The target is a LuxR C-terminal-related transcriptional regulator from Streptomyces.

Target sequence: MATKVLPVPLSQSQQRTAELFVRGLSIPQAASVLGLSPRTVAGHAGSLRIKLGVPARCGLHVLVYALIGAGLATVPAPDRAAPSLGRTQLRLLRAAAEHARLTDVARAAKTQPTQVAGGVEELLQATDAEDLTQLVILAYGWGLLTPGQRALSAGRA

Starting binder sequence: MSERYERYDDAFAELAEALIRARDEEEALRLIEDFARRVGLSAALVREFLEEEMKEFGVKDFQEFRVQLRLDDPYEIAKAFERFLEENA

Every structure and effect described here comes from a computer prediction, not from a measurement.

The first design changes the binder's arginine 7 to lysine, phenylalanine 57 to glutamine, glutamate 64 to aspartate and arginine 70 to glycine. Per the model, this probably lowers affinity, so the starting binder remains the running best. Gln57 keeps a backbone hydrogen bond to target Arg101 but loses the ring's packing against target Arg57. The shorter Asp64 no longer reaches target Pro113, and Gly70 has no side chain to pair with target Glu121. Binder Glu56 and Asp72 also lose salt bridges, so no single replacement can take the blame.

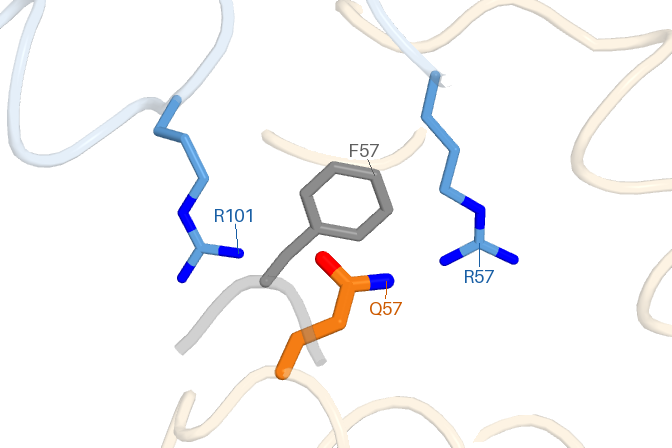
Phenylalanine 57 to glutamine near target Arg57 and Arg101, with the old side chain gray, the new one orange and target residues blue. Each close-up shows one of several predicted models, with close polar atoms joined by dashes; a bond that most other predictions lack is treated as absent in the text.

Now, when it comes to arginine 7 to serine, valine 67 to isoleucine, glutamine 68 to tyrosine and arginine 70 to asparagine, predicted binding gets far worse, and the set is dropped. The model cannot place this binder reliably, so we know only the old contacts. In helix 4, Val67 sits against target Leu102, Val116 and Ala117, Gln68 hydrogen-bonds to the backbone of target Ala100 and Leu102, and Arg70 pairs with target Glu121. Disturbing all three may be too much.

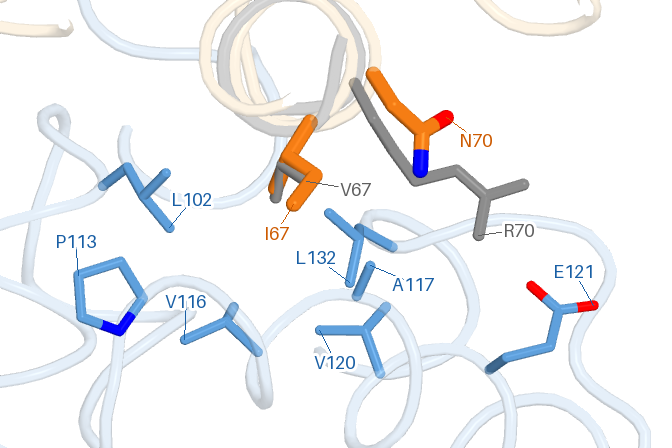
Valine 67 to isoleucine and arginine 70 to asparagine, laid onto the earlier pose near target Leu102, Val116, Ala117 and Glu121.

Take aspartate 9 to tryptophan, glutamate 64 to aspartate, aspartate 72 to tryptophan and glutamate 82 to aspartate. What they do, basically, is reduce predicted binding, and they are not kept. Binder positions 9 and 82 both give up salt bridges to target Arg39, and position 72 gives up one to target Arg57. The tryptophans only graze the surface, a poor return for the lost charges, while Asp64 again falls short of target Pro113.

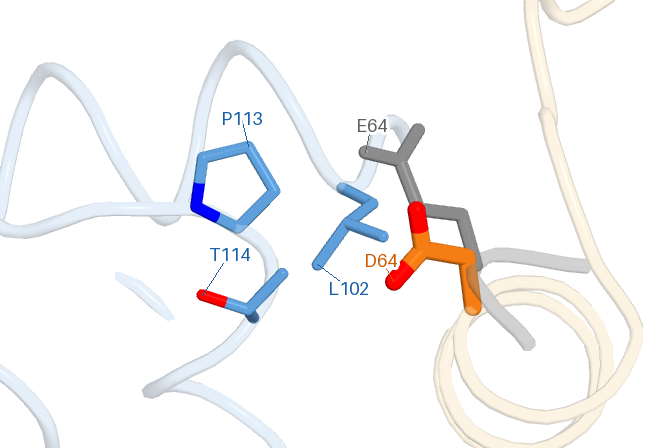
Glutamate 64 to aspartate near target Leu102, Pro113 and Thr114.

With arginine 7 to glutamine, the binder is expected to associate about as readily as the running best, which stays in place. Neither side chain at this helix 1 position makes lasting contact with the target, which probably explains the indifference.

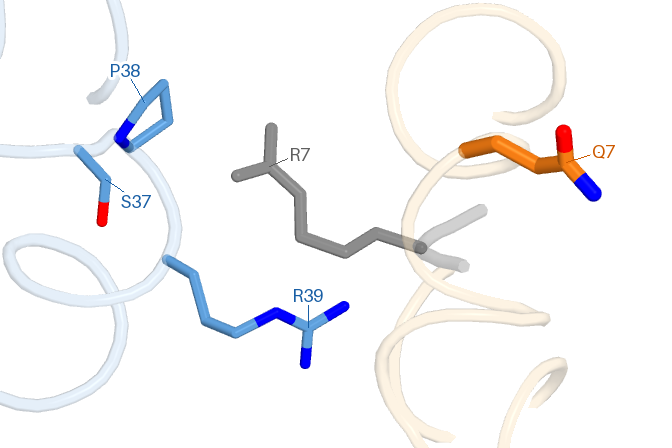
Arginine 7 to glutamine, with target Ser37, Pro38 and Arg39.

Per the model, isoleucine 77 to threonine probably boosts affinity, and this design becomes the running best. Both the hydrophobic isoleucine and the smaller, polar threonine only brush target Arg57 from helix 5, and binder Asp72 actually loses its salt bridge to that arginine. The contacts do not explain the gain.

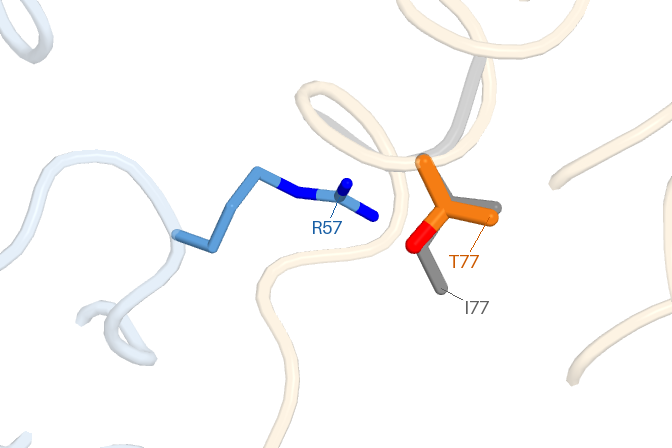
Isoleucine 77 to threonine beside target Arg57.

When it comes to leucine 71 to valine, computed binding gets much worse, so leucine stays. Both residues, in helix 4, make a backbone-to-backbone hydrogen bond with target Gly59. Leucine, however, packs against target Leu102, whereas valine lies against target His61 and Leu132. Being hydrophobic is apparently not enough here: the position seems to need leucine's reach and shape.

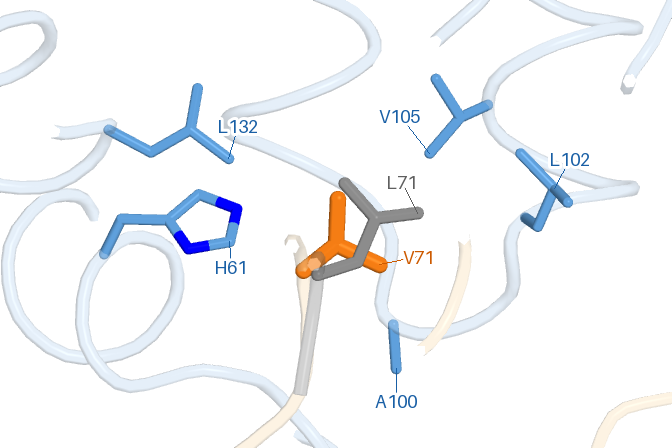
Leucine 71 to valine among target His61, Leu102, Val105 and Leu132.

The next design has glutamate 6 to lysine, glutamate 64 to valine, glutamine 68 to glutamate and glutamate 82 to valine. Their effect is a large drop in predicted binding, and none is retained. Glu68 gains a salt bridge to target Arg101, but lacks glutamine's amide donor and loses the hydrogen bond to the backbone of target Ala100. Binder residues 56 and 57 lose their backbone hydrogen bonds to target Arg101. Val64 gives up close packing on target Leu102 and Pro113, and Val82 cannot pair with target Arg39, though the backbone of Lys6 now bonds to it.

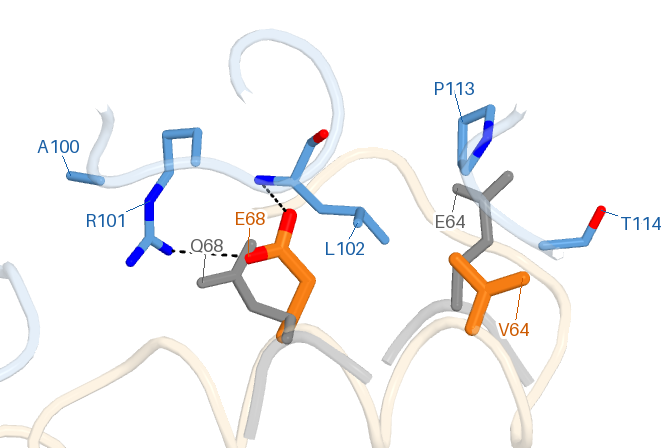
Glutamine 68 to glutamate and glutamate 64 to valine near target Ala100, Arg101, Leu102 and Pro113.

With glutamate 53 to methionine, glutamate 56 to lysine, glutamate 64 to alanine and glutamine 68 to glutamate, the binder is predicted to associate far less readily than the running best, which stands. Neutral Met53 loses the salt bridge to target Arg57. Lys56 puts a positive charge where the binder met target Arg101, and loses contact. Ala64 hardly reaches target Leu102. Once more, Glu68 pairs with target Arg101 without rescuing the design.

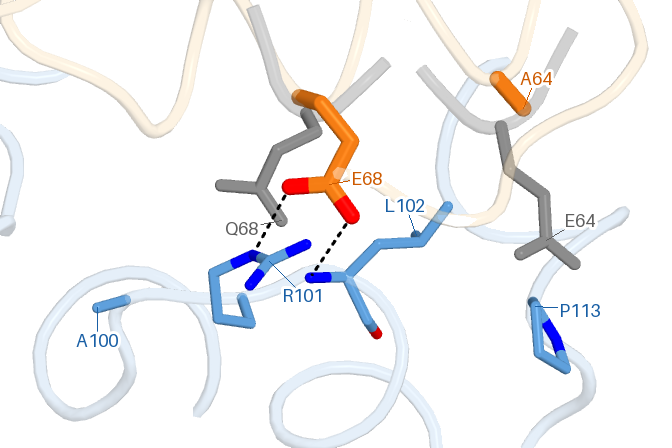
Glutamine 68 to glutamate and glutamate 64 to alanine near target Ala100, Arg101, Leu102 and Pro113.

Consider glutamate 6 to tyrosine, glutamate 56 to tryptophan, aspartate 73 to threonine and tyrosine 75 to glutamine. Per the model, these probably lower affinity a great deal, and they are discarded. In helix 5, the Tyr75 ring covers target Ile27, Pro28, Pro38 and Ala42, while glutamine retains only Pro28. Thr73 loses the salt bridge to target Arg49, and binder Asp9 loses its own to target Arg39. New packing by Tyr6 on target Pro38 and Trp56 on target Arg57 evidently does not compensate.

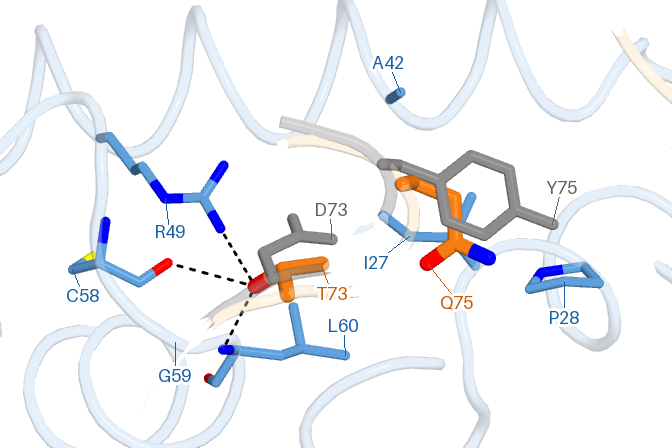
Tyrosine 75 to glutamine and aspartate 73 to threonine near target Ile27, Pro28, Ala42, Arg49 and Leu60.

As for valine 67 to phenylalanine, glutamine 68 to valine, tyrosine 75 to methionine and threonine 77 to glutamate, modelled binding gets far worse, and the running best is unchanged. No dependable arrangement of the complex emerges. Plausibly, phenylalanine crowds the patch around target Leu102, valine cannot supply the side-chain hydrogen bonds of Gln68, and methionine lacks the flat ring that rests on the target's prolines.

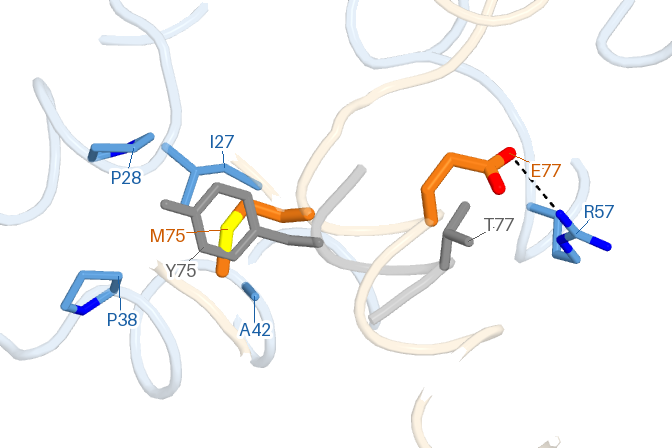
Tyrosine 75 to methionine and threonine 77 to glutamate near target Ile27, Pro28, Pro38 and Arg57.

What arginine 66 to lysine does, basically, is leave predicted binding about as it was, so it is not adopted here. The replacement preserves the charge at a helix 4 position where neither residue engages the target.

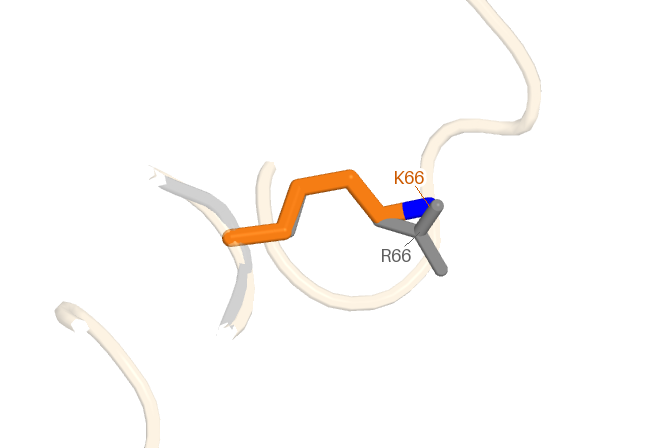
Arginine 66 to lysine, with no target residue near enough to draw.

With glutamate 56 to valine, valine 59 to glycine, glutamate 64 to proline and aspartate 72 to glutamate, the binder is expected to associate much less readily, and the set is rejected. Positions 56, 59 and 64 all lose contact, the first with target Arg101 and the other two with target Leu102. Proline may also distort helix 4. Glu72 forms salt bridges with target Arg57 and Arg101, but the binder shifts on the target and its Phe57 comes away from both arginines.

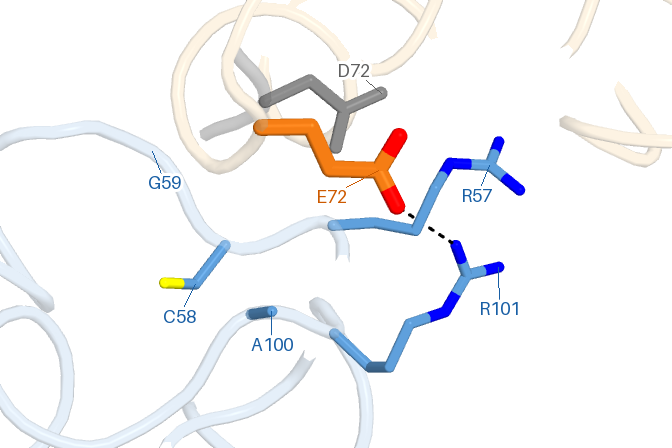
Aspartate 72 to glutamate near target Arg57, Gly59 and Arg101.

Next come arginine 7 to lysine, arginine 70 to methionine, tyrosine 75 to tryptophan and alanine 80 to glycine. Per the model, they probably lower affinity, and they are left behind. Met70 trades the salt bridge with target Glu121 for packing on target Ala117 and Val120. Trp75, although larger, keeps only the two prolines of tyrosine's patch, and Gly80 loses a faint contact with target Arg57. Binder Asp9 and Asp73 lose their salt bridges too.

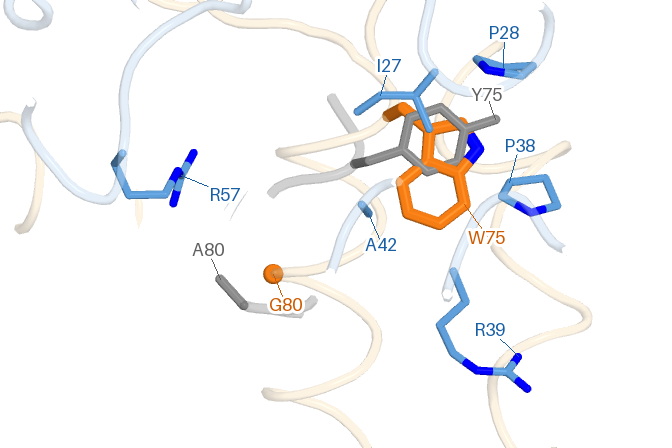
Tyrosine 75 to tryptophan and alanine 80 to glycine near target Ile27, Pro28, Pro38 and Arg57.

When it comes to phenylalanine 57 to leucine, predicted binding gets worse, so phenylalanine stays. Leucine packs against target Arg101, but loses both the backbone hydrogen bond to it and the packing on target Arg57. An aromatic face suits arginine's flat, charged end, which may be why this helix 3 position favors a ring.

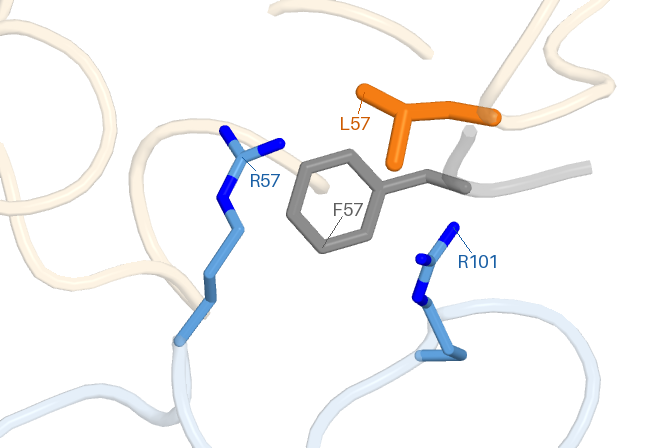
Phenylalanine 57 to leucine near target Arg57 and Arg101.

Now take glutamate 6 to lysine, glutamate 56 to histidine, phenylalanine 57 to isoleucine and valine 67 to isoleucine. Together they reduce computed binding and are not carried forward. His56 and Ile57 make only glancing contacts, and both backbone hydrogen bonds to target Arg101 disappear. Ile67 still meets target Leu102 and Ala117 but exchanges Val116 for Thr114. Binder Asp9 loses its salt bridge, and a few new contacts elsewhere apparently fail to make up the difference.

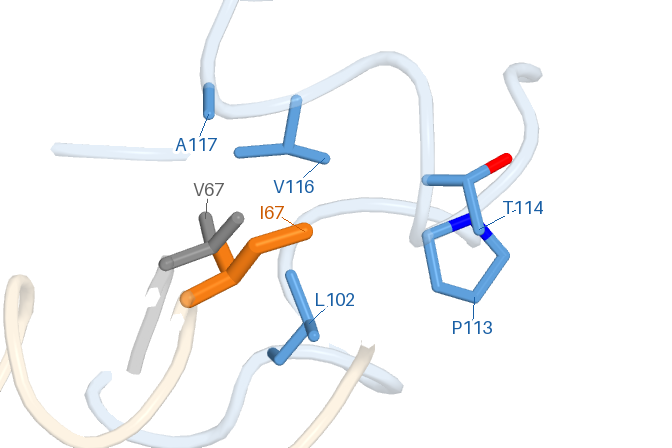
Valine 67 to isoleucine near target Leu102, Thr114, Val116 and Ala117.

With aspartate 9 to glutamate, arginine 66 to lysine, aspartate 72 to serine and glutamate 76 to aspartate, the binder is predicted to associate more readily than the running best, and takes its place. Glu9 preserves the salt bridge to target Arg39. Position 76 switches from target Arg49 to target Arg57, where aspartate both packs and pairs its charge. Ser72 only skims target Gly59, and neighboring binder Asp73 now packs against that glycine. Lys66 made little difference alone, but the credit cannot be divided among the replacements.

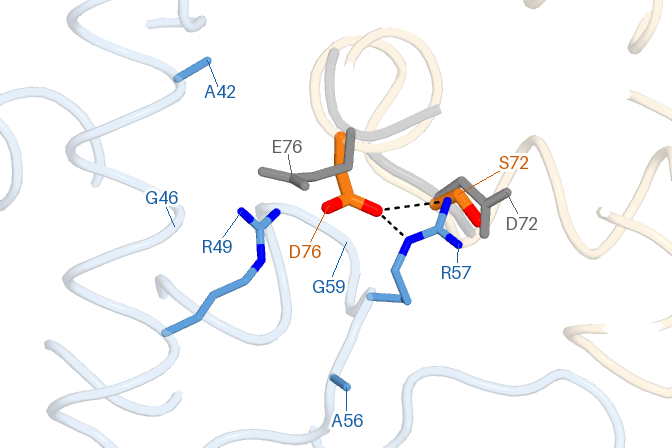
Glutamate 76 to aspartate and aspartate 72 to serine near target Arg49, Arg57 and Gly59.

Per the model, serine 72 to leucine probably lowers affinity, and serine is kept. Leucine only brushes target Arg57, Gly59 and Ala100. Meanwhile binder Asp73 loses its contacts with target Arg49 and Gly59, and binder Asp76 stops packing on target Arg57, although it gains a salt bridge to target Arg49. Bulk in this loop seems to unsettle its neighbors.

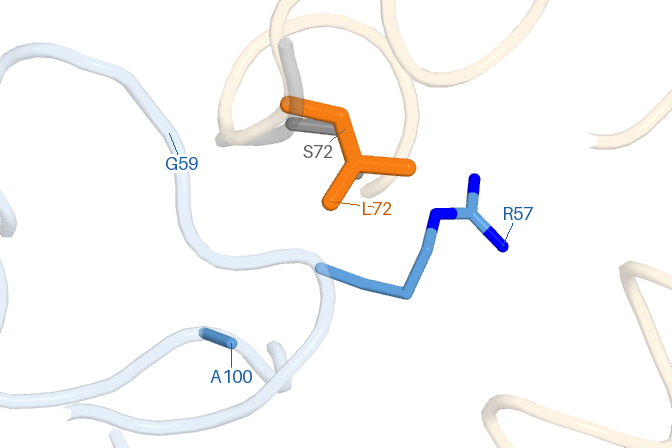
Serine 72 to leucine near target Arg57, Gly59 and Ala100.

The best design overall carries isoleucine 77 to threonine, aspartate 9 to glutamate, arginine 66 to lysine, aspartate 72 to serine and glutamate 76 to aspartate. It is predicted to bind far better than the starting binder, with a confidently modelled interface.

Final binder sequence: MSERYERYEDAFAELAEALIRARDEEEALRLIEDFARRVGLSAALVREFLEEEMKEFGVKDFQEFKVQLRLSDPYDTAKAFERFLEENA

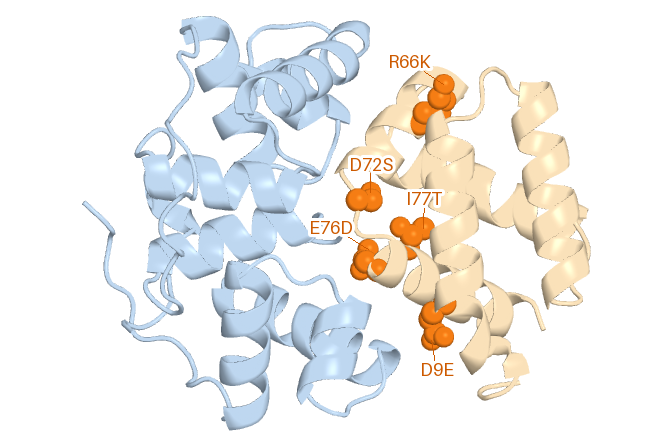
The final complex, with the target pale blue, the binder pale orange and side chains that differ from the start as orange spheres.

What does this target want? The predictions favor acidic binder residues facing its arginines: Glu9 and Glu82 at Arg39, Glu53 and Asp76 at Arg57, Glu56 at Arg101, and Asp73 at Arg49. Binder Arg70 supplies the opposite charge for target Glu121. Around target Leu102, they favor close packing by binder Val59, Glu64, Val67 and Leu71, with Gln68 hydrogen-bonding to the target backbone. Binder Phe57 offers a ring to target Arg57, and Tyr75 offers one to target Ile27, Pro28 and Pro38.

Single replacements give the firmest support to leucine at binder position 71, phenylalanine at 57, serine over leucine at 72 and threonine over isoleucine at 77, while positions 7 and 66 tolerate the changes tried alone. The other preferences are inferred from contacts and grouped replacements. The predictions disfavor shortening Leu71, removing the ring at 57, putting bulk at 72, and giving up established packing or hydrogen bonds in exchange for a new salt bridge.